The starting design is a 121-residue nanobody, modelled against an FHA domain-containing protein from Streptomyces.

Target: MSWSATIGPDRDYFMAMMQRSGPEAAGLNLPAYSPEQRRALTGNQITIGRRRHSTGDTPDIDLSVPPEDPGVSHQHAVLVQQPDGGWAVVDQNSTNGTTVNGSEEPIQPFVPIPLQDGDRVHVGAWTTITIRRG

Starting binder: QVQLQESGGGLEQPGGSLRLSCATSGVLSSGFLIGWYRQAPGKQRELVATFARGRGADYADFVEGRFTISRDNAKNTVYLQMNGLRPEDTAVYYCHALRVNLSEKTLSNYWGQGTQVTVSS

Predicted starting complex, target first:
């Protein structure tokens, strides 16, 4: 069974973040143009974050690529393959947390959360990574 | 090494209740996702319930509000309260733990030996 991810700005998530955030979120805007990215989930891990310029460390899903999502940590989360070929998301104690399927409460750092076809993983200020099987 | 030991199974009448316990030898706060699965004769093992912060308690559709997962960190024990039992709930119930090793970025599954729940028809 093949798995993939679709990555892009998410208006509903952005609006929810704006409602929960105080003055710190003032001045953030949803990018006007952002082509949806699609990525096959291969191997046993896919890292999610922003490139760290000082070290050159580059995540597999790099959210520093324009339009950069400044709410994403350099080492934000990782997708880890389960023995049955499915995937789980693990928050790496990110600054702003990781949420799933519109939940207001972030997932617990370092606890793997198995993902199903159609699940949405939210990171940063506007980014949603949607998991597809098949 | 993580070890899981289930107890509390048995024979019950339709509409009855059972409370399953899973004694864990690991620290529940150390990054484990704990849940309950079941396997009826001739069927695949299926998820019953999980609990995680940020996701909450997740129940399979067939639970229909009858079961409740809970945990007691002081006793290193996870529970499944089963109410409104039906003959279709007859199965071996397994405690399951999922853990990430962040340095290797691998997932490990841990299973108990199972406890039999039988609901008379």
């Amino acid at each position: 069974m093949s798995w993939s991810a679709t990555i892009g700005p998410d208006r509903d998530y952005f609006m929810a973040m704006m409602q929960r955030s105080g003055p710190e979120a003032a001045g953030l805007n949803l990018p006007a143009y952002s082509p949806e990215q699609r990525r096959a989930l291969t191997g046993n891990q896919i890292t999610i974050g922003r490139r760290r310029h000082s070290t050159g460390d580059t995540p597999d899903i790099d959210l520093s690529v324009p339009p950069e999502d400044p709410g994403v940590s350099h080492q934000h989360a990782v997708l880890v393959q389960q023995p049955d070929g499915g995937w789980a998301v693990v928050d790496q104690n990110s600054t702003n947390g990781t949420t799933v399927n519109g939940s207001e409460e972030p997932i617990q750092p370092f606890v793997p959360i198995p993902l199903q076809d159609g699940d949405r993983v939210h990171v940063g200020a506007w980014t949603t990574i949607t998991i597809r099987r098949g | 090494q993580v070890q899981l030991q289930e107890s509390g199974g048995g024979l019950e009448q339709p509409g009855g209740s059972l409370r399953l316990s899973c004694a864990t030898s690991g620290v529940l706060s150390s990054g484990f996702l704990i849940g309950w699965y079941r396997q009826a004769p001739g069927k695949q093992r299926e998820l019953v319930a999980t609990f995680a912060r940020g996701r909450g308690a997740d129940y399979a559709d067939f639970v229909e509000g009858r079961f409740t997962i809970s945990r007691d960190n002081a006793k290193n024990t996870v529970y499944l309260q089963m109410n409104g039992l039906r003959p279709e709930d007859t199965a071996v119930y397994y405690c399951h733990a999922l853990r990430v090793n962040l340095s290797e970025k691998t997932l490990s599954n841990y299973w108990g030996q199972g406890t039999q729940v039988t609901v008379s028809s």

All three binding loops reach the target. In CDR1, L33 rests on target P114. In CDR2, the G54 backbone hydrogen-bonds to target S103, and R55 forms a salt bridge with target D119. CDR3 spreads over a largely hydrophobic target patch that includes V80, V90, F110 and P112. Numbering runs sequentially along each chain, without an antibody scheme.

Every structure and binding outcome here is computed, not measured. Each candidate is compared with the reference, the best design so far.

Problem: Is predicted binding enhanced by V to I at position 100, L to P at position 102 and K to R at position 105?

Solution: No, predicted binding is greatly diminished. The original residues meet target V90, P112, F110 and Q45, but the candidate has no reliable placement. Proline may distort CDR3, though its effect is not isolated.

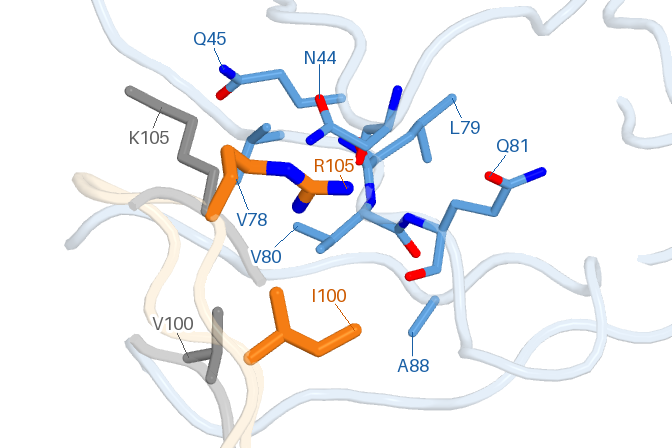
K to R at position 105 and V to I at position 100, overlaid on the reference near target Q45 and V80 (old side chains gray, new orange, target blue). Only one of the repeated predictions is pictured each time, with dashes for its possible hydrogen bonds; only those that persist from model to model count as bonds in the text.

Problem: After S to Y at position 30, G to R at position 31, R to Q at position 53 and S to D at position 108, how well is this nanobody expected to bind?

Solution: Probably better than before. Y30 gains a backbone hydrogen bond with target Q108, and R31 lies against target F110, which glycine only grazed. Q53 keeps target E105 but loses Q108, while D108 makes no lasting contact. The CDR1 gains plausibly help, and all four replacements enter the reference.

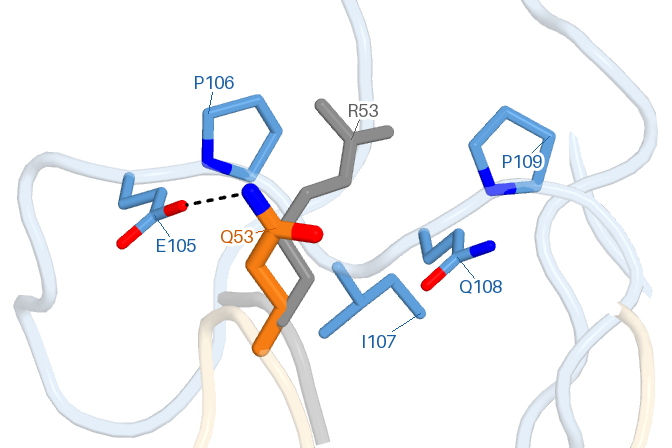
R to Q at position 53, beside target E105 and Q108.

Problem: Does K to L at position 105 improve modelled recognition of the target?

Solution: No, predicted recognition worsens. Leucine keeps target Q45 and adds V78, but binder L98 loses target P114, a cost that may outweigh the local gain.

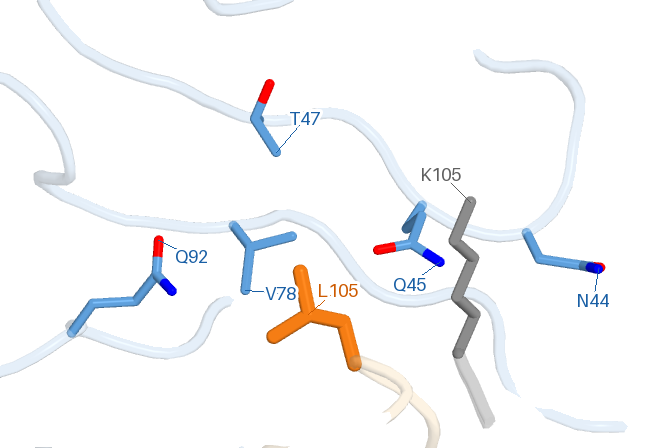
K to L at position 105, beside target Q45 and V78.

Problem: What happens to computed affinity with L to T at position 102?

Solution: Predicted affinity falls sharply. In this reference, leucine brushes target Q45, V78 and Q92. The smaller, more polar threonine holds none of them, although binder V100 regains target P112. Such light contacts hardly explain the drop.

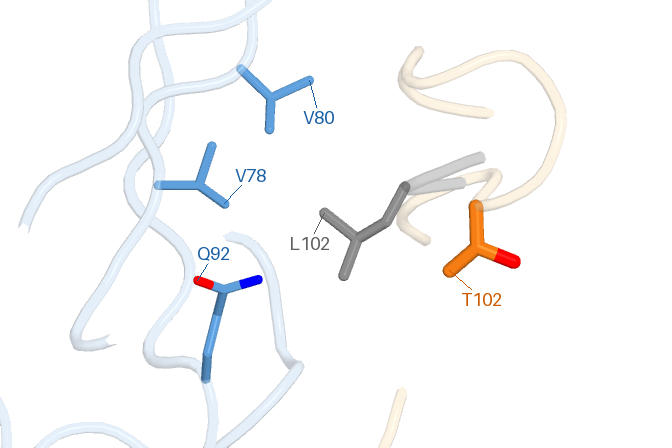
L to T at position 102, beside target V78 and Q92.

Problem: If the goal is tighter predicted binding, is R to M at position 31, with F to R at position 32 and L to Y at position 98, worth synthesizing?

Solution: No, it is predicted to bind far worse. R31 and L98 cover target F110, P112 and P114 in the reference; the candidate finds no convincing pose, leaving the cause open.

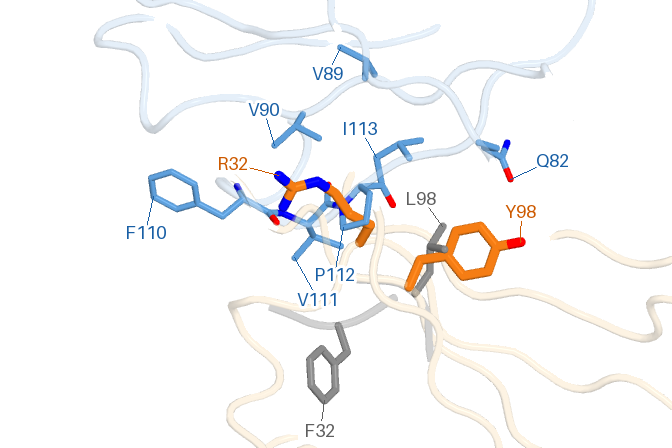
L to Y at position 98 and F to R at position 32, overlaid near target V111 and P112.

Problem: Is predicted binding enhanced by L to F at position 33, R to Y at position 99, L to I at position 102 and L to Q at position 107?

Solution: No, modelled binding is much diminished, and the pose is uncertain. L107 normally sits against target V80, Q82 and P112, a mostly nonpolar spot that may suit glutamine poorly.

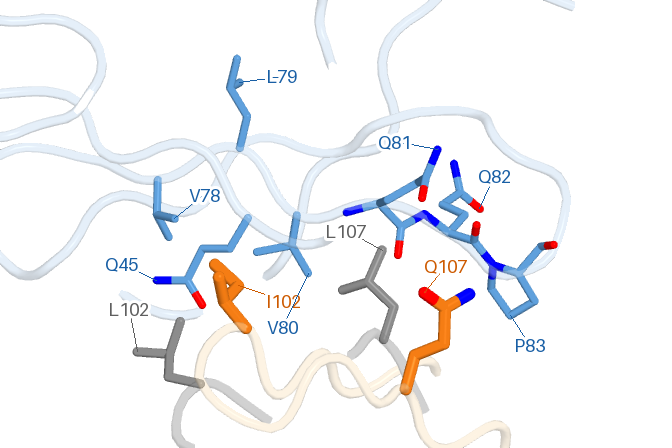
L to Q at position 107 and L to I at position 102, overlaid near target V80 and Q82.

Problem: After R to K at position 31, L to F at position 33 and G to E at position 54, how well is the nanobody predicted to bind?

Solution: Probably far less well. The replaced residues engage target F110, P114 and S103 respectively, and without a dependable pose, none can be singled out.

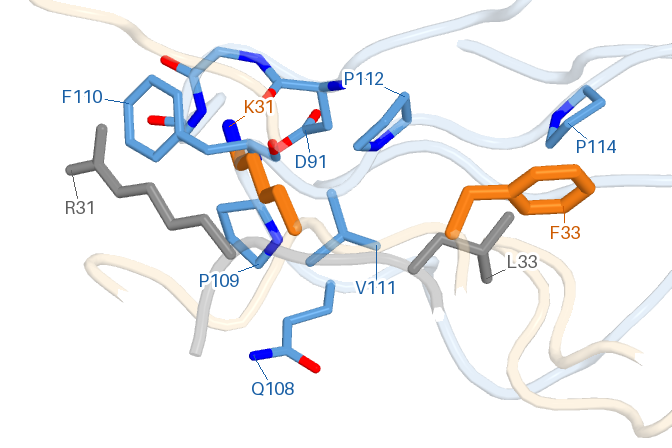
L to F at position 33 and R to K at position 31, overlaid near target F110 and P114.

Problem: Does predicted recognition improve with Y to K at position 30, R to F at position 31, G to M at position 54 and T to L at position 106?

Solution: No, computed recognition worsens greatly, with no clear docking. The reference's hydrogen bonds to target Q108 and S103 both involve residues replaced here.

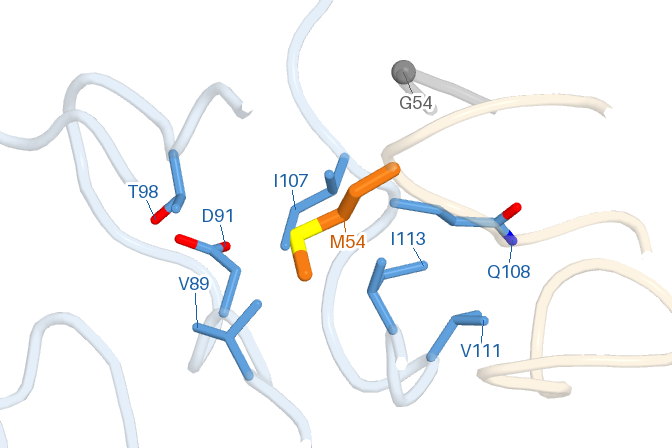
G to M at position 54, overlaid near target I107 and Q108.

Problem: What happens to modelled affinity with G to A at position 54?

Solution: Predicted affinity plunges. Glycine's backbone hydrogen-bonds to target S103, and one added methyl group leaves no credible pose. The loop may need glycine's small size or its unusual backbone angles.

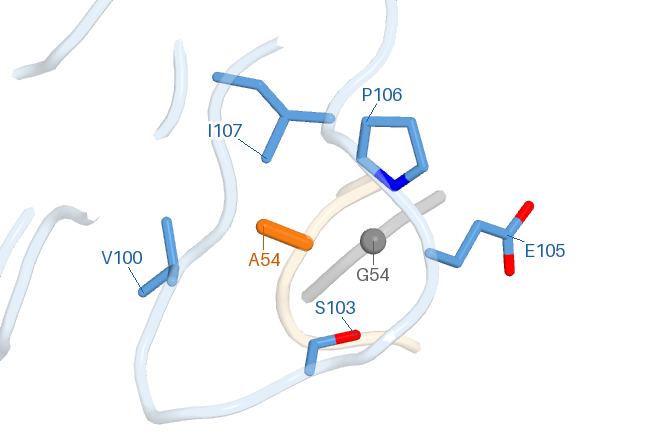
G to A at position 54, overlaid near target S103 and E105.

Problem: Is G to R at position 54 worth synthesizing?

Solution: No, it is expected to bind far worse. Arginine could in principle pair with nearby target E105, yet no reliable complex emerges, again suggesting that the approach to target S103 needs glycine.

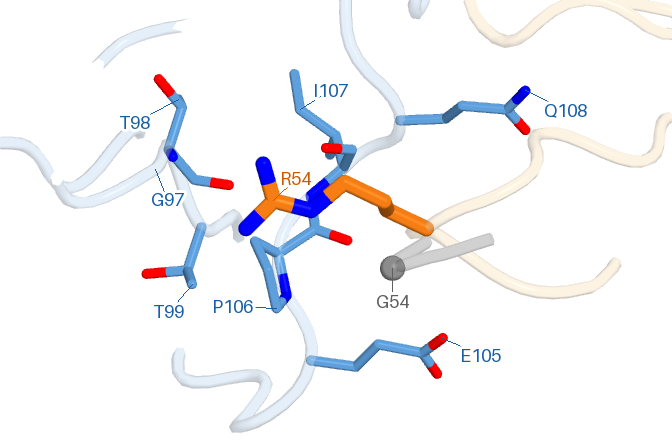
G to R at position 54, overlaid near target E105 and I107.

Problem: Is computed binding enhanced by Y to L at position 30, R to I at position 55, K to S at position 105 and L to Y at position 107?

Solution: No, expected binding is severely diminished, and placement is unresolved. Among several possible causes, isoleucine cannot reproduce R55's salt bridge to target D119 or its hydrogen bond to the target P114 backbone.

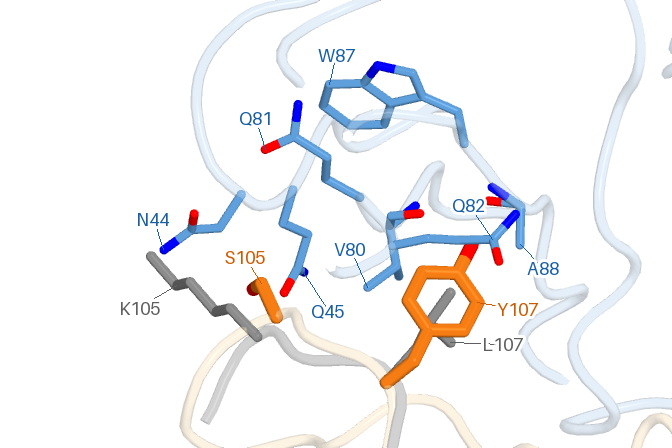
L to Y at position 107 and K to S at position 105, overlaid near target Q45 and V80.

Problem: After N to E at position 109, how well is the nanobody expected to bind?

Solution: Probably better than before. Glutamate settles against target P83, which asparagine only skimmed, perhaps thanks to its longer reach. Binder L33 gains target P112, while R55's hydrogen bond and L98's contact with target P114 are lost. E109 joins the reference.

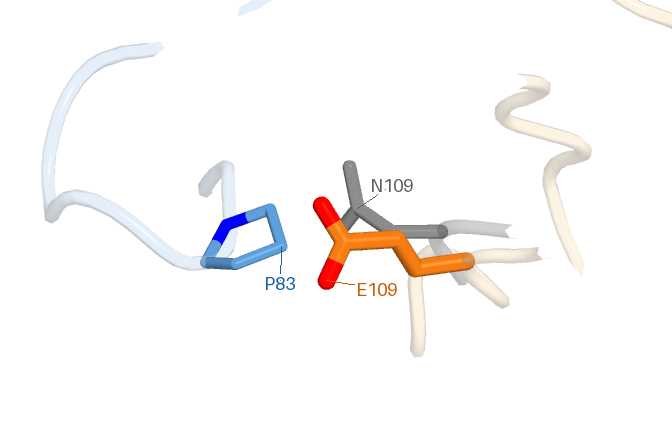
N to E at position 109, beside target P83.

Problem: Does modelled recognition improve with A to F at position 52, V to L at position 100 and E to F at position 109?

Solution: No, predicted recognition is far worse, with no trustworthy pose. The original residues adjoin target I113, V90 and P83, where the bulkier replacements may fit badly.

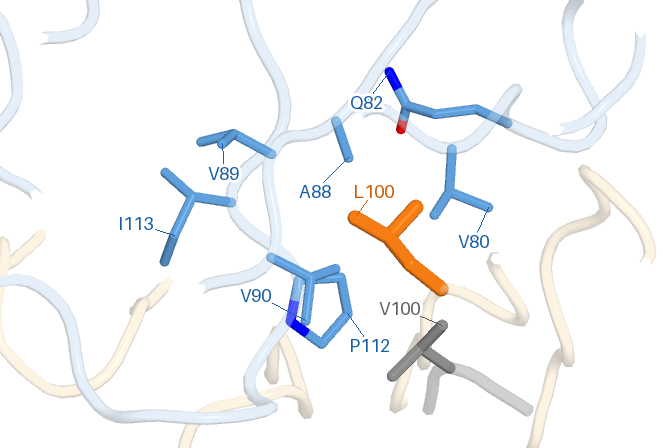
V to L at position 100, overlaid near target V90 and P112.

Problem: What happens to computed affinity with D to N at position 58, V to I at position 100 and K to L at position 105?

Solution: Predicted affinity rises, and all three enter the reference. I100 keeps target V90 and adds F110; L105 keeps target Q45 and adds V78. N58 grazes target Q116, and binder E104 gains a backbone hydrogen bond with target Q45. Fuller hydrophobic coverage may help, but L105 alone hurt earlier, so its value may depend on context.

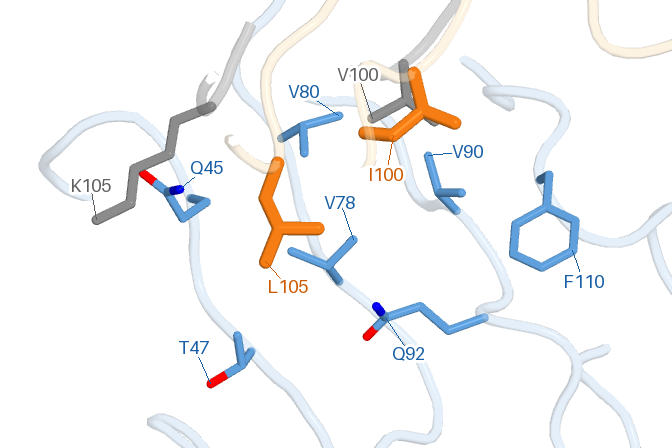
K to L at position 105 and V to I at position 100, beside target V78, V90 and F110.

Problem: Is G to S at position 54, with L to F at position 102 and L to I at position 107, worth synthesizing?

Solution: No, it is predicted to bind far worse, and its placement is unclear. G54 now only skirts the target loop around S103, but losing it remains a suspect, as does altered packing on target F110 and V80.

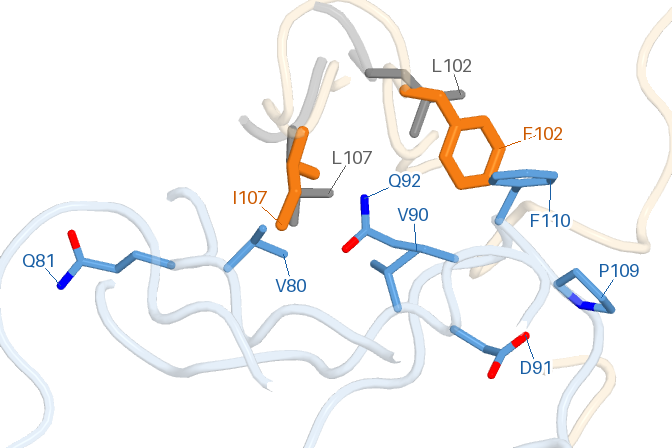
L to I at position 107 and L to F at position 102, overlaid near target V80 and F110.

Problem: Is predicted binding enhanced by Y to L at position 30, L to S at position 33, R to D at position 99 and L to V at position 107?

Solution: No, computed binding is greatly diminished, without a settled pose. L33 and L107 both contact target P112, and shortening them may uncover it.

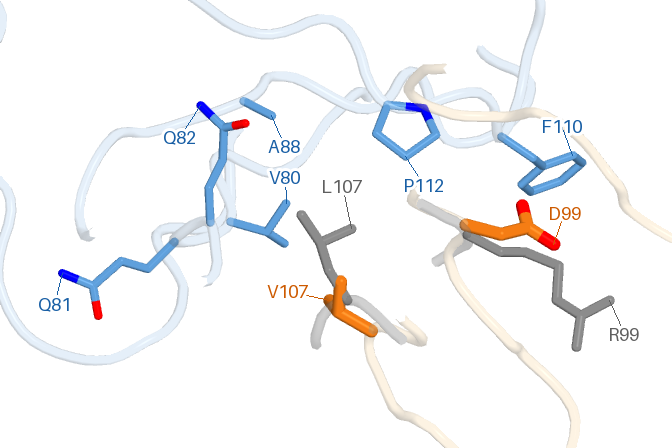
L to V at position 107 and R to D at position 99, overlaid near target V80 and P112.

Problem: After R to G at position 31, L to V at position 33, Q to I at position 53 and L to R at position 105, how well is the nanobody predicted to bind?

Solution: Probably far less well, with no dependable docking. Glycine removes the side chain lying on target F110, and arginine brings charge toward target V78; either could contribute.

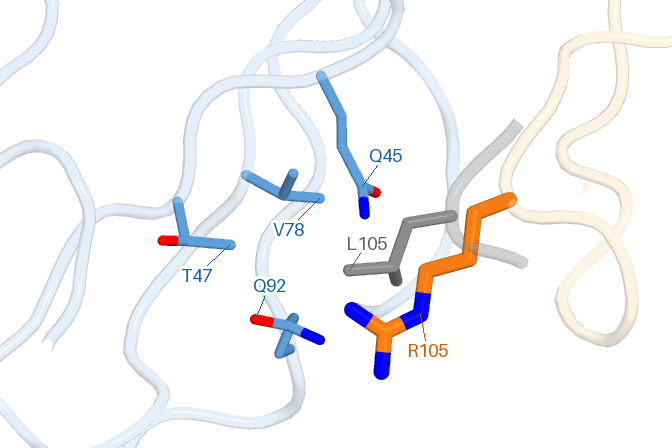
L to R at position 105, beside target Q45 and V78.

Problem: Does computed recognition improve with Q to H at position 53, G to L at position 54 and L to Y at position 105?

Solution: No, predicted recognition worsens steeply. The reference's contacts with target E105, Q108, Q45 and V78 give way to an uncertain pose. Losing G54 may be enough, judging from its single replacements.

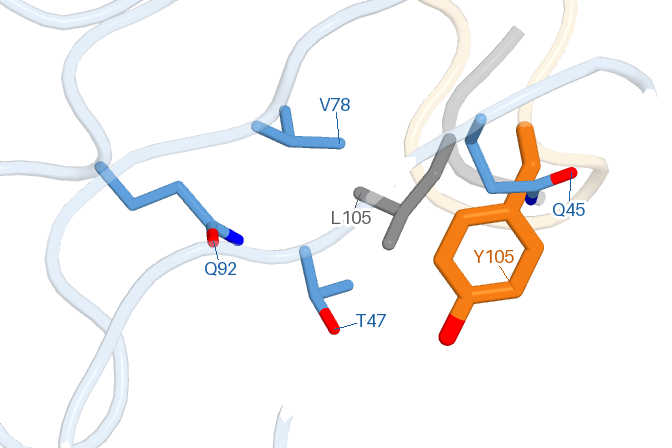
L to Y at position 105, overlaid near target Q45 and V78.

The best design is the fourteenth candidate, carrying Y30, R31, Q53, N58, I100, L105, D108 and E109. It is predicted to bind far better than the start, with a confidently modelled interface.

Final binder: QVQLQESGGGLEQPGGSLRLSCATSGVLSYRFLIGWYRQAPGKQRELVATFAQGRGANYADFVEGRFTISRDNAKNTVYLQMNGLRPEDTAVYYCHALRINLSELTLDEYWGQGTQVTVSS

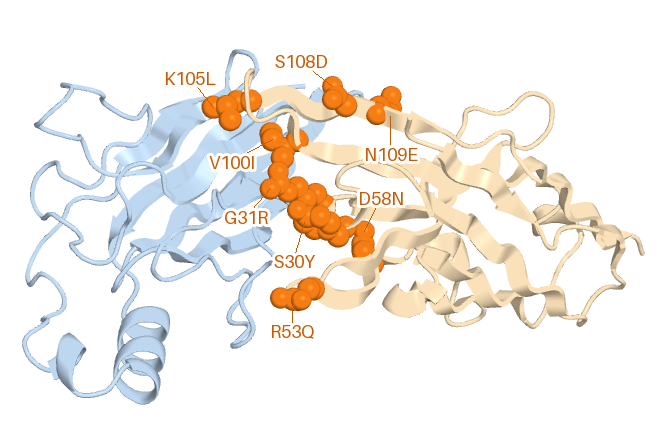
The final complex, with the target pale blue, the binder pale orange and side chains that differ from the start as orange spheres.

The predictions favor aliphatic CDR3 side chains on the target's hydrophobic patch: I100 on V90 and F110, L102 on F110, L107 on V80 and P112, and, in this context, L105 on V78. Binder L98 and E109 meet target P83. In CDR1, they favor L33 on target P112 and P114, R31's long side chain on target F110, and Y30's backbone hydrogen bond with target Q108. In CDR2, they favor polar Q53 beside target E105, glycine at 54, and positively charged R55 opposite target D119.

They argue most directly against replacing binder G54 or putting threonine at 102. Changes to L33 or L107 also fare badly, though these are only tested alongside other replacements.